The target is a lipocalin-like domain-containing protein from Zhouia.

Target sequence: MPINKLPKSVLLFTTATLLSCNSNNLENKIAKDWQVTKMQRYVKVTSNGFAPMDIDISPKTSYNFKKDGKTEIITQLGSKMDGTWKNIDSTIIITAMGEKKSFKIDSISDTSMLLSSNTFKFYLRKKVQN

Starting minibinder: SKKEKIREFFERQLKSILKFSKEQSAGMSEKEKRELLISVLRQIKKDFLEIIGRSNVLDKEEKELVDSLFDKEIEKAKQ

Folding the sequences together gives this model.
Amino acid sequence: MPINKLPKSVLLFTTATLLSCNSNNLENKIAKDWQVTKMQRYVKVTSNGFAPMDIDISPKTSYNFKKDGKTEIITQLGSKMDGTWKNIDSTIIITAMGEKKSFKIDSISDTSMLLSSNTFKFYLRKKVQN
Amino acid sequence: SKKEKIREFFERQLKSILKFSKEQSAGMSEKEKRELLISVLRQIKKDFLEIIGRSNVLDKEEKELVDSLFDKEIEKAKQ
């Protein structure tokens, strides 16, 4: 009895430590200047179905997630916006213009990221310096 | 001018919308194709106005231009 509760308490402490480490590593991967290479919108085409439609975007469309929690966004129209971001689990929460938007991180590597919401999908690639 | 850039942006979006609608409506009747195109135009118009309407990216006159460009295409599609 006490041993089972003690291992559960130890596992919860260990799990919290691992989640904290994963959050830090994930935040380091997110904190980059990203170019949006493709944007899709899920469009309702039947009563039961959605299909992804490619959206035209400016070649300058980008999200710069800075390590201090600030973000600089160049919109699909090419206009600049400033905001803040934070990472909670597999989600990026962006606050800009008094609005919070949540994006699920579908995948991330050192050079690419895929973000989605209920309506949009964003394909991001790390901007190349030089 | 900024209005010229808005018209150019709209024309690029319209090409994407027409291509998508044509692909999704293959094998449908002409009435069904028309109804789908109108539906797609309305969905994208709503997104644009919702996103742009909450930001200061476009002023009121520029938002009205975007609104009118979509409405013109929706009316064209009804014919």

Every structure and binding outcome here is a computed prediction, not a measurement.

## Candidate 1

The starting binder, our initial baseline, receives F9Y and Q13H in helix 1 and L36H in helix 2. F9 packs against target Q76 and L77, Q13 hydrogen-bonds to the target's D56 backbone, and L36 rests on target V45.

The candidate is predicted to bind far worse. Y9 keeps its partners, but H13 trades the hydrogen bond for contact with target I55, and H36 only grazes V45. Either loss could matter.

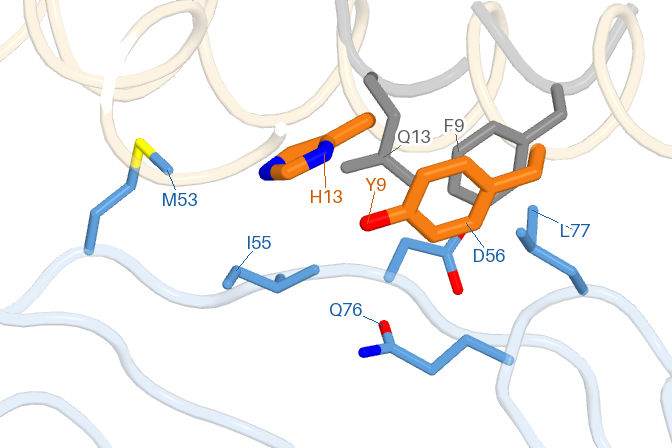
F9Y and Q13H near target D56, Q76 and L77, with old side chains gray, new ones orange and target residues blue. The close-ups each come from a single predicted structure, whose polar contacts are dashed; the description keeps to bonds found in a majority of the models.

## Candidate 2

L36I and D47P alter helix 2, and N56S the following loop. L36 touches target V45, D47 forms a salt bridge with target R41, and N56 brushes target M97.

Predicted binding hardly changes. I36 retains V45, while P47 lies against target R41 and F120. The salt bridge seems dispensable, though new packing may mask its loss.

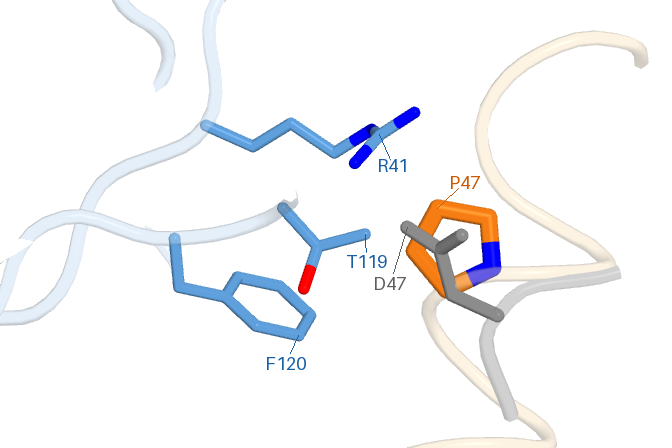
D47P beside target R41 and F120.

## Candidate 3

D47S replaces that same partner of target R41, and V57D changes a loop residue resting on target S79.

The pair is predicted to boost binding and becomes the baseline. S47 hydrogen-bonds to R41 and touches target F120, while D57 hydrogen-bonds to S79. Short polar side chains appear to suit both sites, though their contributions cannot be separated.

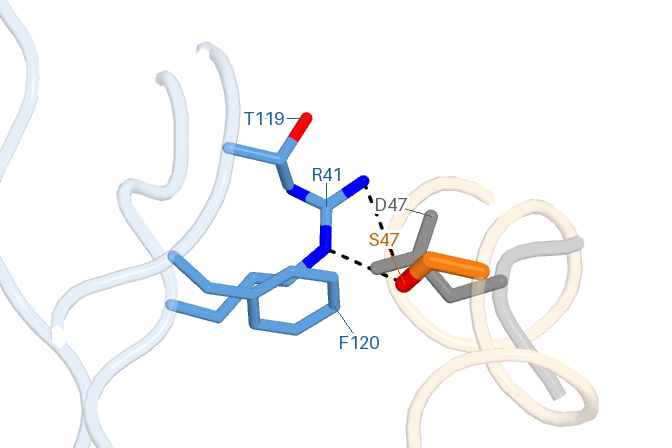
D47S beside target R41 and F120.

## Candidate 4

F20Y changes the helix 1 ring covering target V43, V45, A51 and M53. In helix 2, V40K replaces a contact with V43, and I52V shortens a residue touching target Q76 and L77.

By the model, this candidate is much less likely to bind, and it is dropped. No reliable pose emerges, so contacts cannot be read. Placing lysine's charge against a hydrophobic patch is a plausible cause.

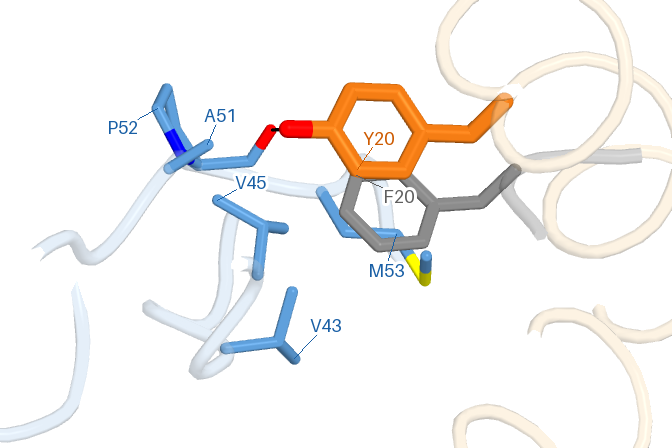
F20Y with target V43, V45, A51, P52 and M53.

## Candidate 5

K5L and Q13N both lie in helix 1, where K5 skims target L77 and Q13 bonds to the target's D56 backbone.

The prediction is level, so the baseline stays. L5 remains peripheral and N13 preserves the hydrogen bond, suggesting that a shorter amide suffices.

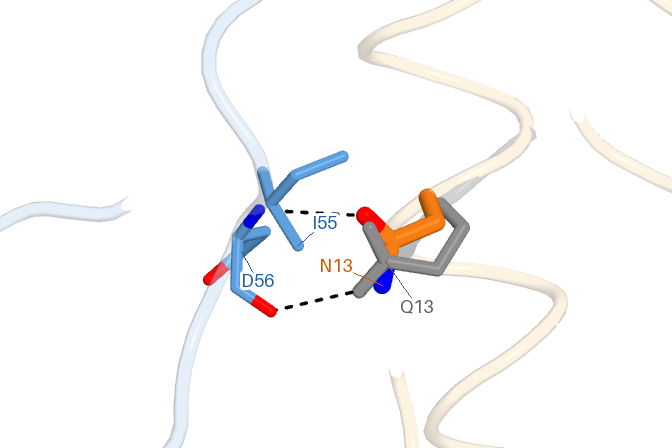
Q13N beside target I55 and D56.

## Candidate 6

I6V trims a helix 1 residue grazing target L77. Q43L replaces a helix 2 residue that hydrogen-bonds to target R41 and K44.

These mutations are predicted to weaken binding. V6 has no lasting contact, L43 packs on target R41 and V43, and the pose shifts. Leucine cannot reproduce glutamine's side-chain bond to the K44 backbone, which may help position the helix.

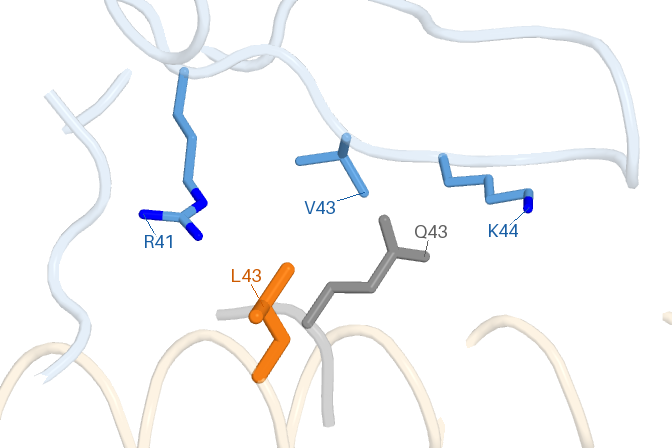
Q43L among target R41, V43 and K44.

## Candidate 7

S16Q in helix 1 accompanies R54F and S55K in the loop. S16 lightly touches target M53, D54 and D56. R54 lies along target M81 and K101, bonds to the A96 backbone and pairs with E99, which S55 barely reaches.

This candidate comes out ahead in the prediction and becomes the baseline. F54 nestles among target I73, M81, A96, M97, E99 and K101. K55 bonds to E99 through its backbone, while Q16 stays marginal. An aromatic ring probably suits this largely nonpolar site, although no mutation is tested alone.

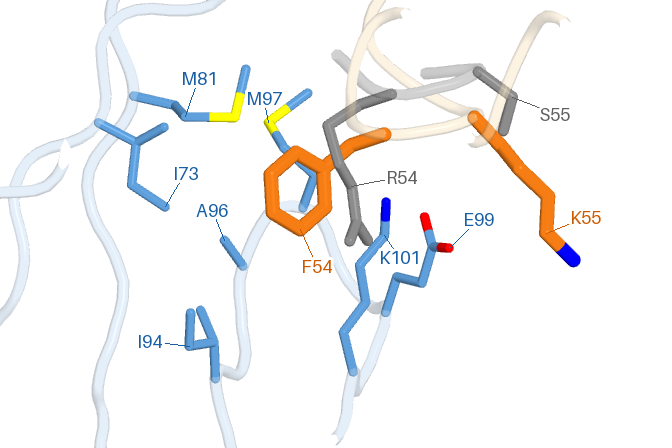
R54F and S55K with target I73, M81, A96, M97, E99 and K101.

## Candidate 8

K2E reverses a helix 1 charge lightly touching target L77 and S79. E50A truncates a helix 2 residue lying against target F120.

Predicted binding falls sharply, and the baseline stands. E2 loses contact, A50 scarcely reaches F120, and the pose moves, taking binder I51 off target I55 and F120. Position 50 may help seat this helix, but K2E could also contribute.

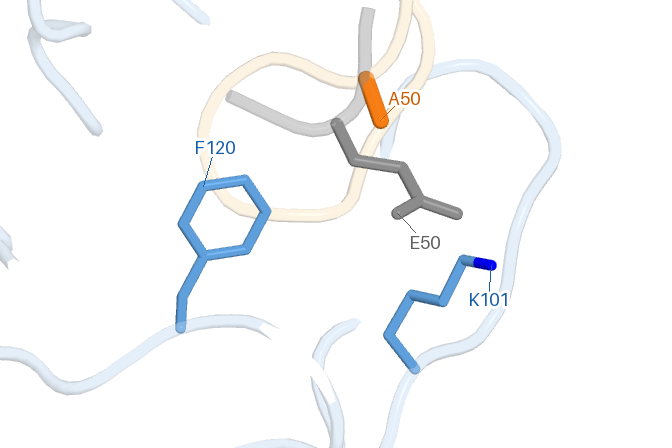
E50A near target K101 and F120.

## Candidate 9

Q13E and Q24E in helix 1 and K55E in the loop all add negative charge. Q13 bonds to the target's D54 and D56 backbone, Q24 touches target V45, and K55 contacts target E99.

The prediction shows little difference. E13 still bonds to D56, E24 retains V45, and E55 keeps its backbone bond despite facing E99's like charge. These contacts apparently depend little on charge.

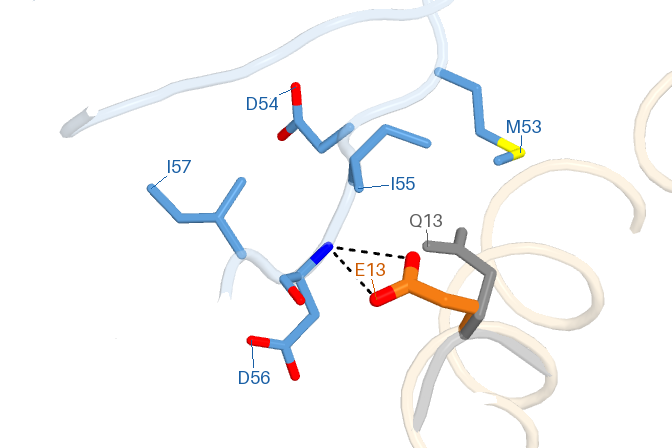
Q13E beside target D54, I55 and D56.

## Candidate 10

E50M changes the helix 2 contact with target F120. N56V replaces a loop residue now hydrogen-bonded to the target's M97 backbone.

The pair is predicted to diminish binding and is set aside. M50 makes only glancing contacts, V56 disengages, and binder I51 again leaves target I55 and F120. Both sites may prefer polar side chains.

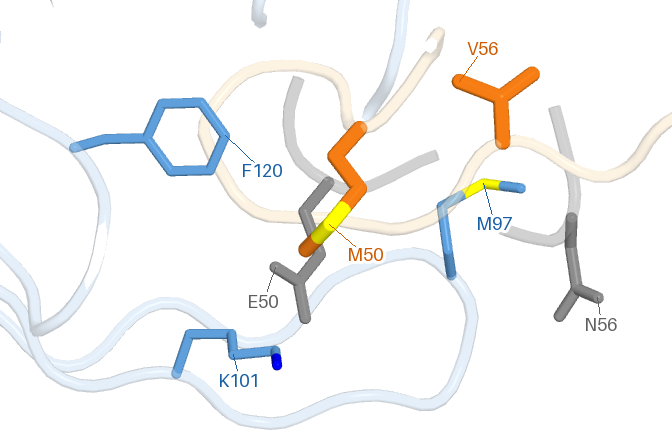
E50M and N56V near target M97, K101 and F120.

## Candidate 11

Q13N and E50D each shorten a side chain by one carbon. Q13 bonds to the target's D54 and D56 backbone, and E50 rests on target F120.

By the model, this candidate is more likely to bind, and both mutations carry forward. N13 keeps the D56 bond. D50 retains F120 and forms a salt bridge with target K101, despite nearby E99, which now pairs with binder K55. Since Q13N appeared neutral in candidate 5, D50 is the likelier contributor.

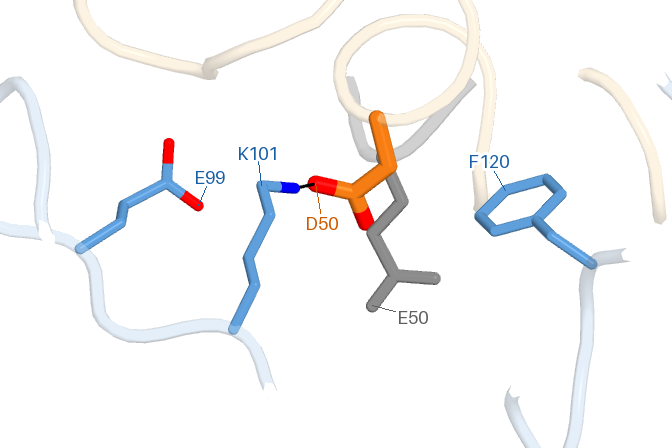
E50D with target E99, K101 and F120.

## Candidate 12

F20L replaces the helix 1 ring spanning target V43, V45 and A51 through M53. In the loop, G53N changes a residue whose backbone bonds to target K101, and D57Q one that bonds to target T75 and S79.

The candidate falls behind in the prediction. L20 reaches only V43 and M53, and Q57 loses its hydrogen bonds. These losses seemingly outweigh N53's new bond to target Y63.

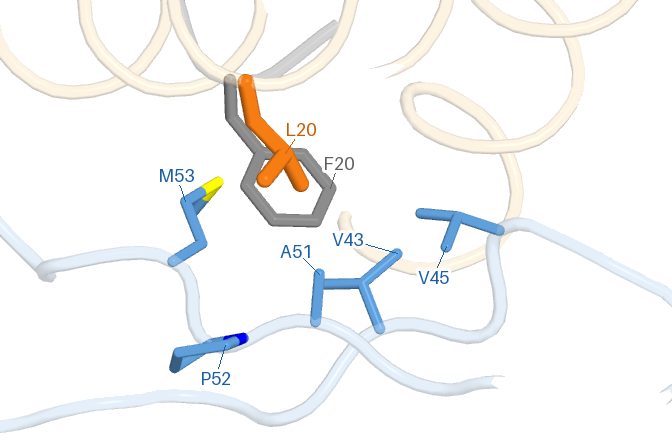
F20L with target V43, V45, A51, P52 and M53.

## Candidate 13

M28K, between the helices, and L49F, in helix 2, change residues without steady target contacts. N56K replaces the loop's hydrogen-bond partner for target M97.

Predicted binding holds steady, and the baseline remains. K28 and F49 stay off the interface. K56 loses the bond but packs on M97, so contact alone may suffice there.

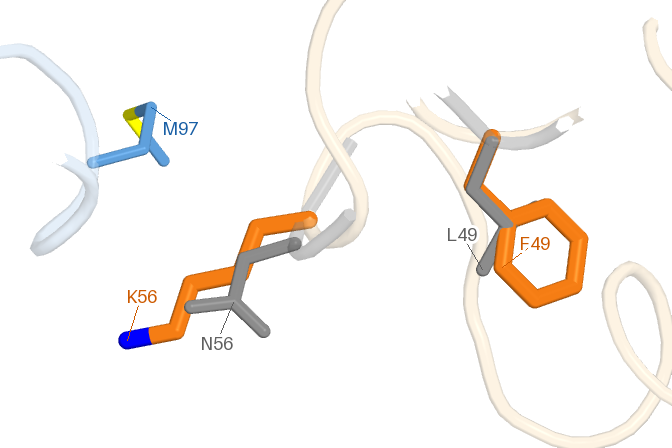
N56K and L49F, with target M97.

## Candidate 14

Q16M changes a helix 1 contact with target D56, and K55N removes the loop's salt bridge to target E99.

The candidate ties with the baseline in the prediction. M16 touches target D54 and D56, while N55 hydrogen-bonds to E99. As in candidate 9, the backbone bond at position 55 survives and may matter more than the charge.

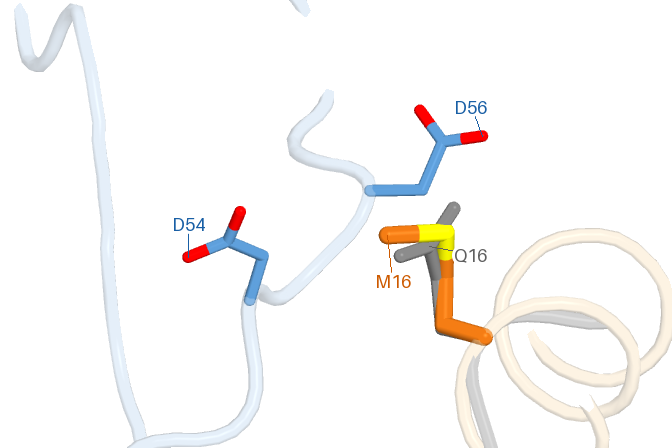
Q16M beside target D54 and D56.

## Candidate 15

G53D and N56M alter the loop, where G53 bonds through its backbone to target K101 and N56 bonds to target M97.

Binding is predicted to be far weaker. D53 barely meets K101, M56 leaves M97, and helix 1 also loses contacts. The loop may lose its seating. Asparagine kept the K101 bond in candidate 12, so merely having a side chain at 53 is an insufficient explanation.

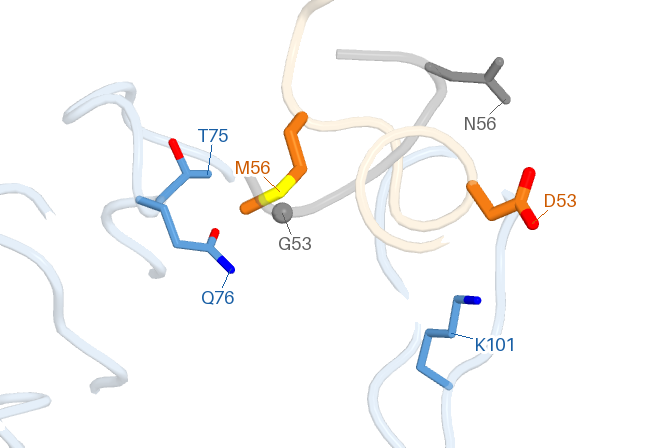
G53D and N56M near target T75, Q76 and K101, with the old binder laid onto the new pose.

## Candidate 16

R12Q changes a helix 1 residue that forms a salt bridge with target D56 and hydrogen-bonds to its backbone and to S58. I52Q changes the helix 2 residue that packs on target L77 and shares a backbone bond with Q76.

The candidate comes out far behind in the prediction. Q52 keeps its contacts, but Q12 merely touches D56, and the salt bridges of binder D50 and K55 disappear. Losing arginine's polar network is the likeliest cause, though a polar residue against L77 may also cost something.

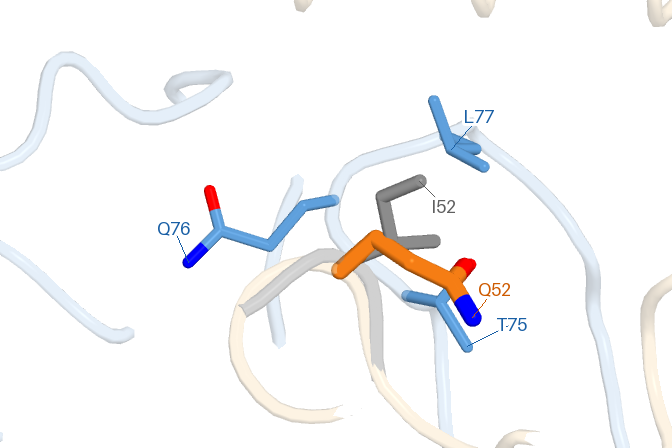
I52Q beside target T75, Q76 and L77.

## Candidate 17

S39D and I44V lie in helix 2. S39 grazes target K44, and I44 packs against target R41 and M53.

Predicted binding is essentially unchanged, so neither is kept. D39 forms no salt bridge with K44, and V44 retains M53, apparently the more useful contact.

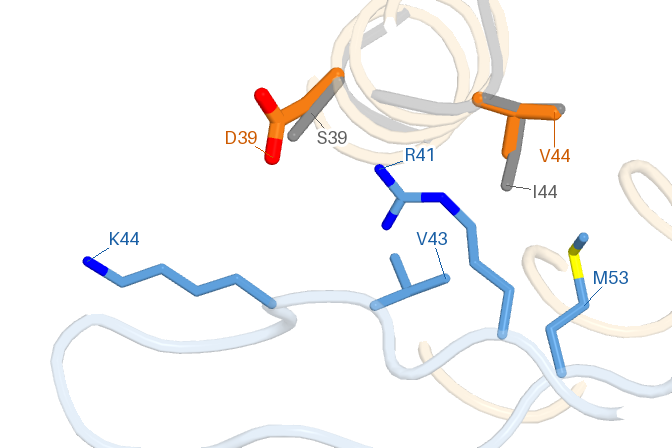
I44V and S39D near target R41, K44 and M53.

## Candidate 18

F20Y adds a hydroxyl to the ring on the target's V43 and M53 patch, and I52V trims the contact with target L77.

The model rates this candidate about equal to the baseline. Y20 preserves the packing and bonds to the target's A51 backbone, while V52 keeps its partners. This points to V40K as the problem in candidate 4, although the baseline has since changed.

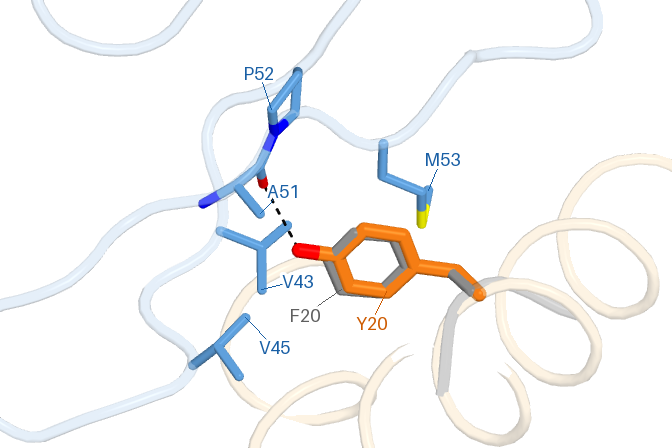
F20Y with target V43, V45, A51, P52 and M53.

## What the target wants

Candidate 11 is the best overall, combining Q13N, S16Q, D47S, E50D, R54F, S55K and V57D. It is predicted to bind far better than the starting design, with a confidently modelled interface.

Final sequence: SKKEKIREFFERNLKQILKFSKEQSAGMSEKEKRELLISVLRQIKKSFLDIIGFKNDLDKEEKELVDSLFDKEIEKAKQ

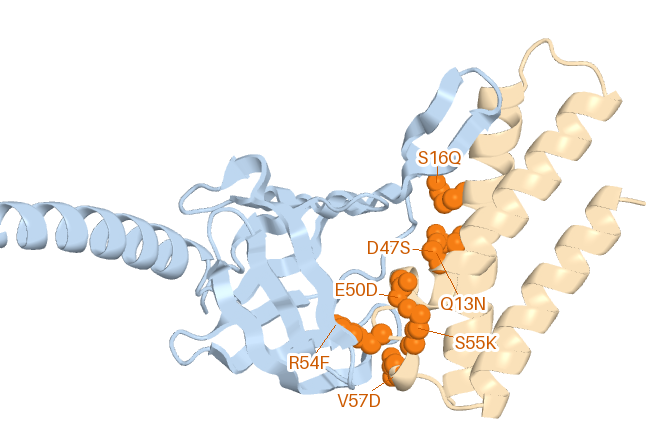
The final complex, with the target pale blue, the binder pale orange and mutated side chains as orange spheres.

The predictions favor an aromatic ring at binder position 20 and nonpolar residues at 36, 40 and 44, covering the target strands around V43, V45 and M53. They also favor phenylalanine at 54, against target I73, M81 and M97, and a branched hydrophobe at 52, against L77.

Around these, they favor arginine at 12 and a hydrogen-bonding residue at 13 for target D56, glutamine at 43 for K44, and serine at 47 for R41. Aspartate suits 50, by target K101, and 57, by T75 and S79. Glycine at 53 and a polar residue at 56 are the safest loop choices, while 16 and 55 tolerate variety.

Because mutations came in groups, the warnings are inferences: avoid charge at 40, a smaller side chain at 20, nonpolar replacements at 43, 50 or 56, and the loss of R12.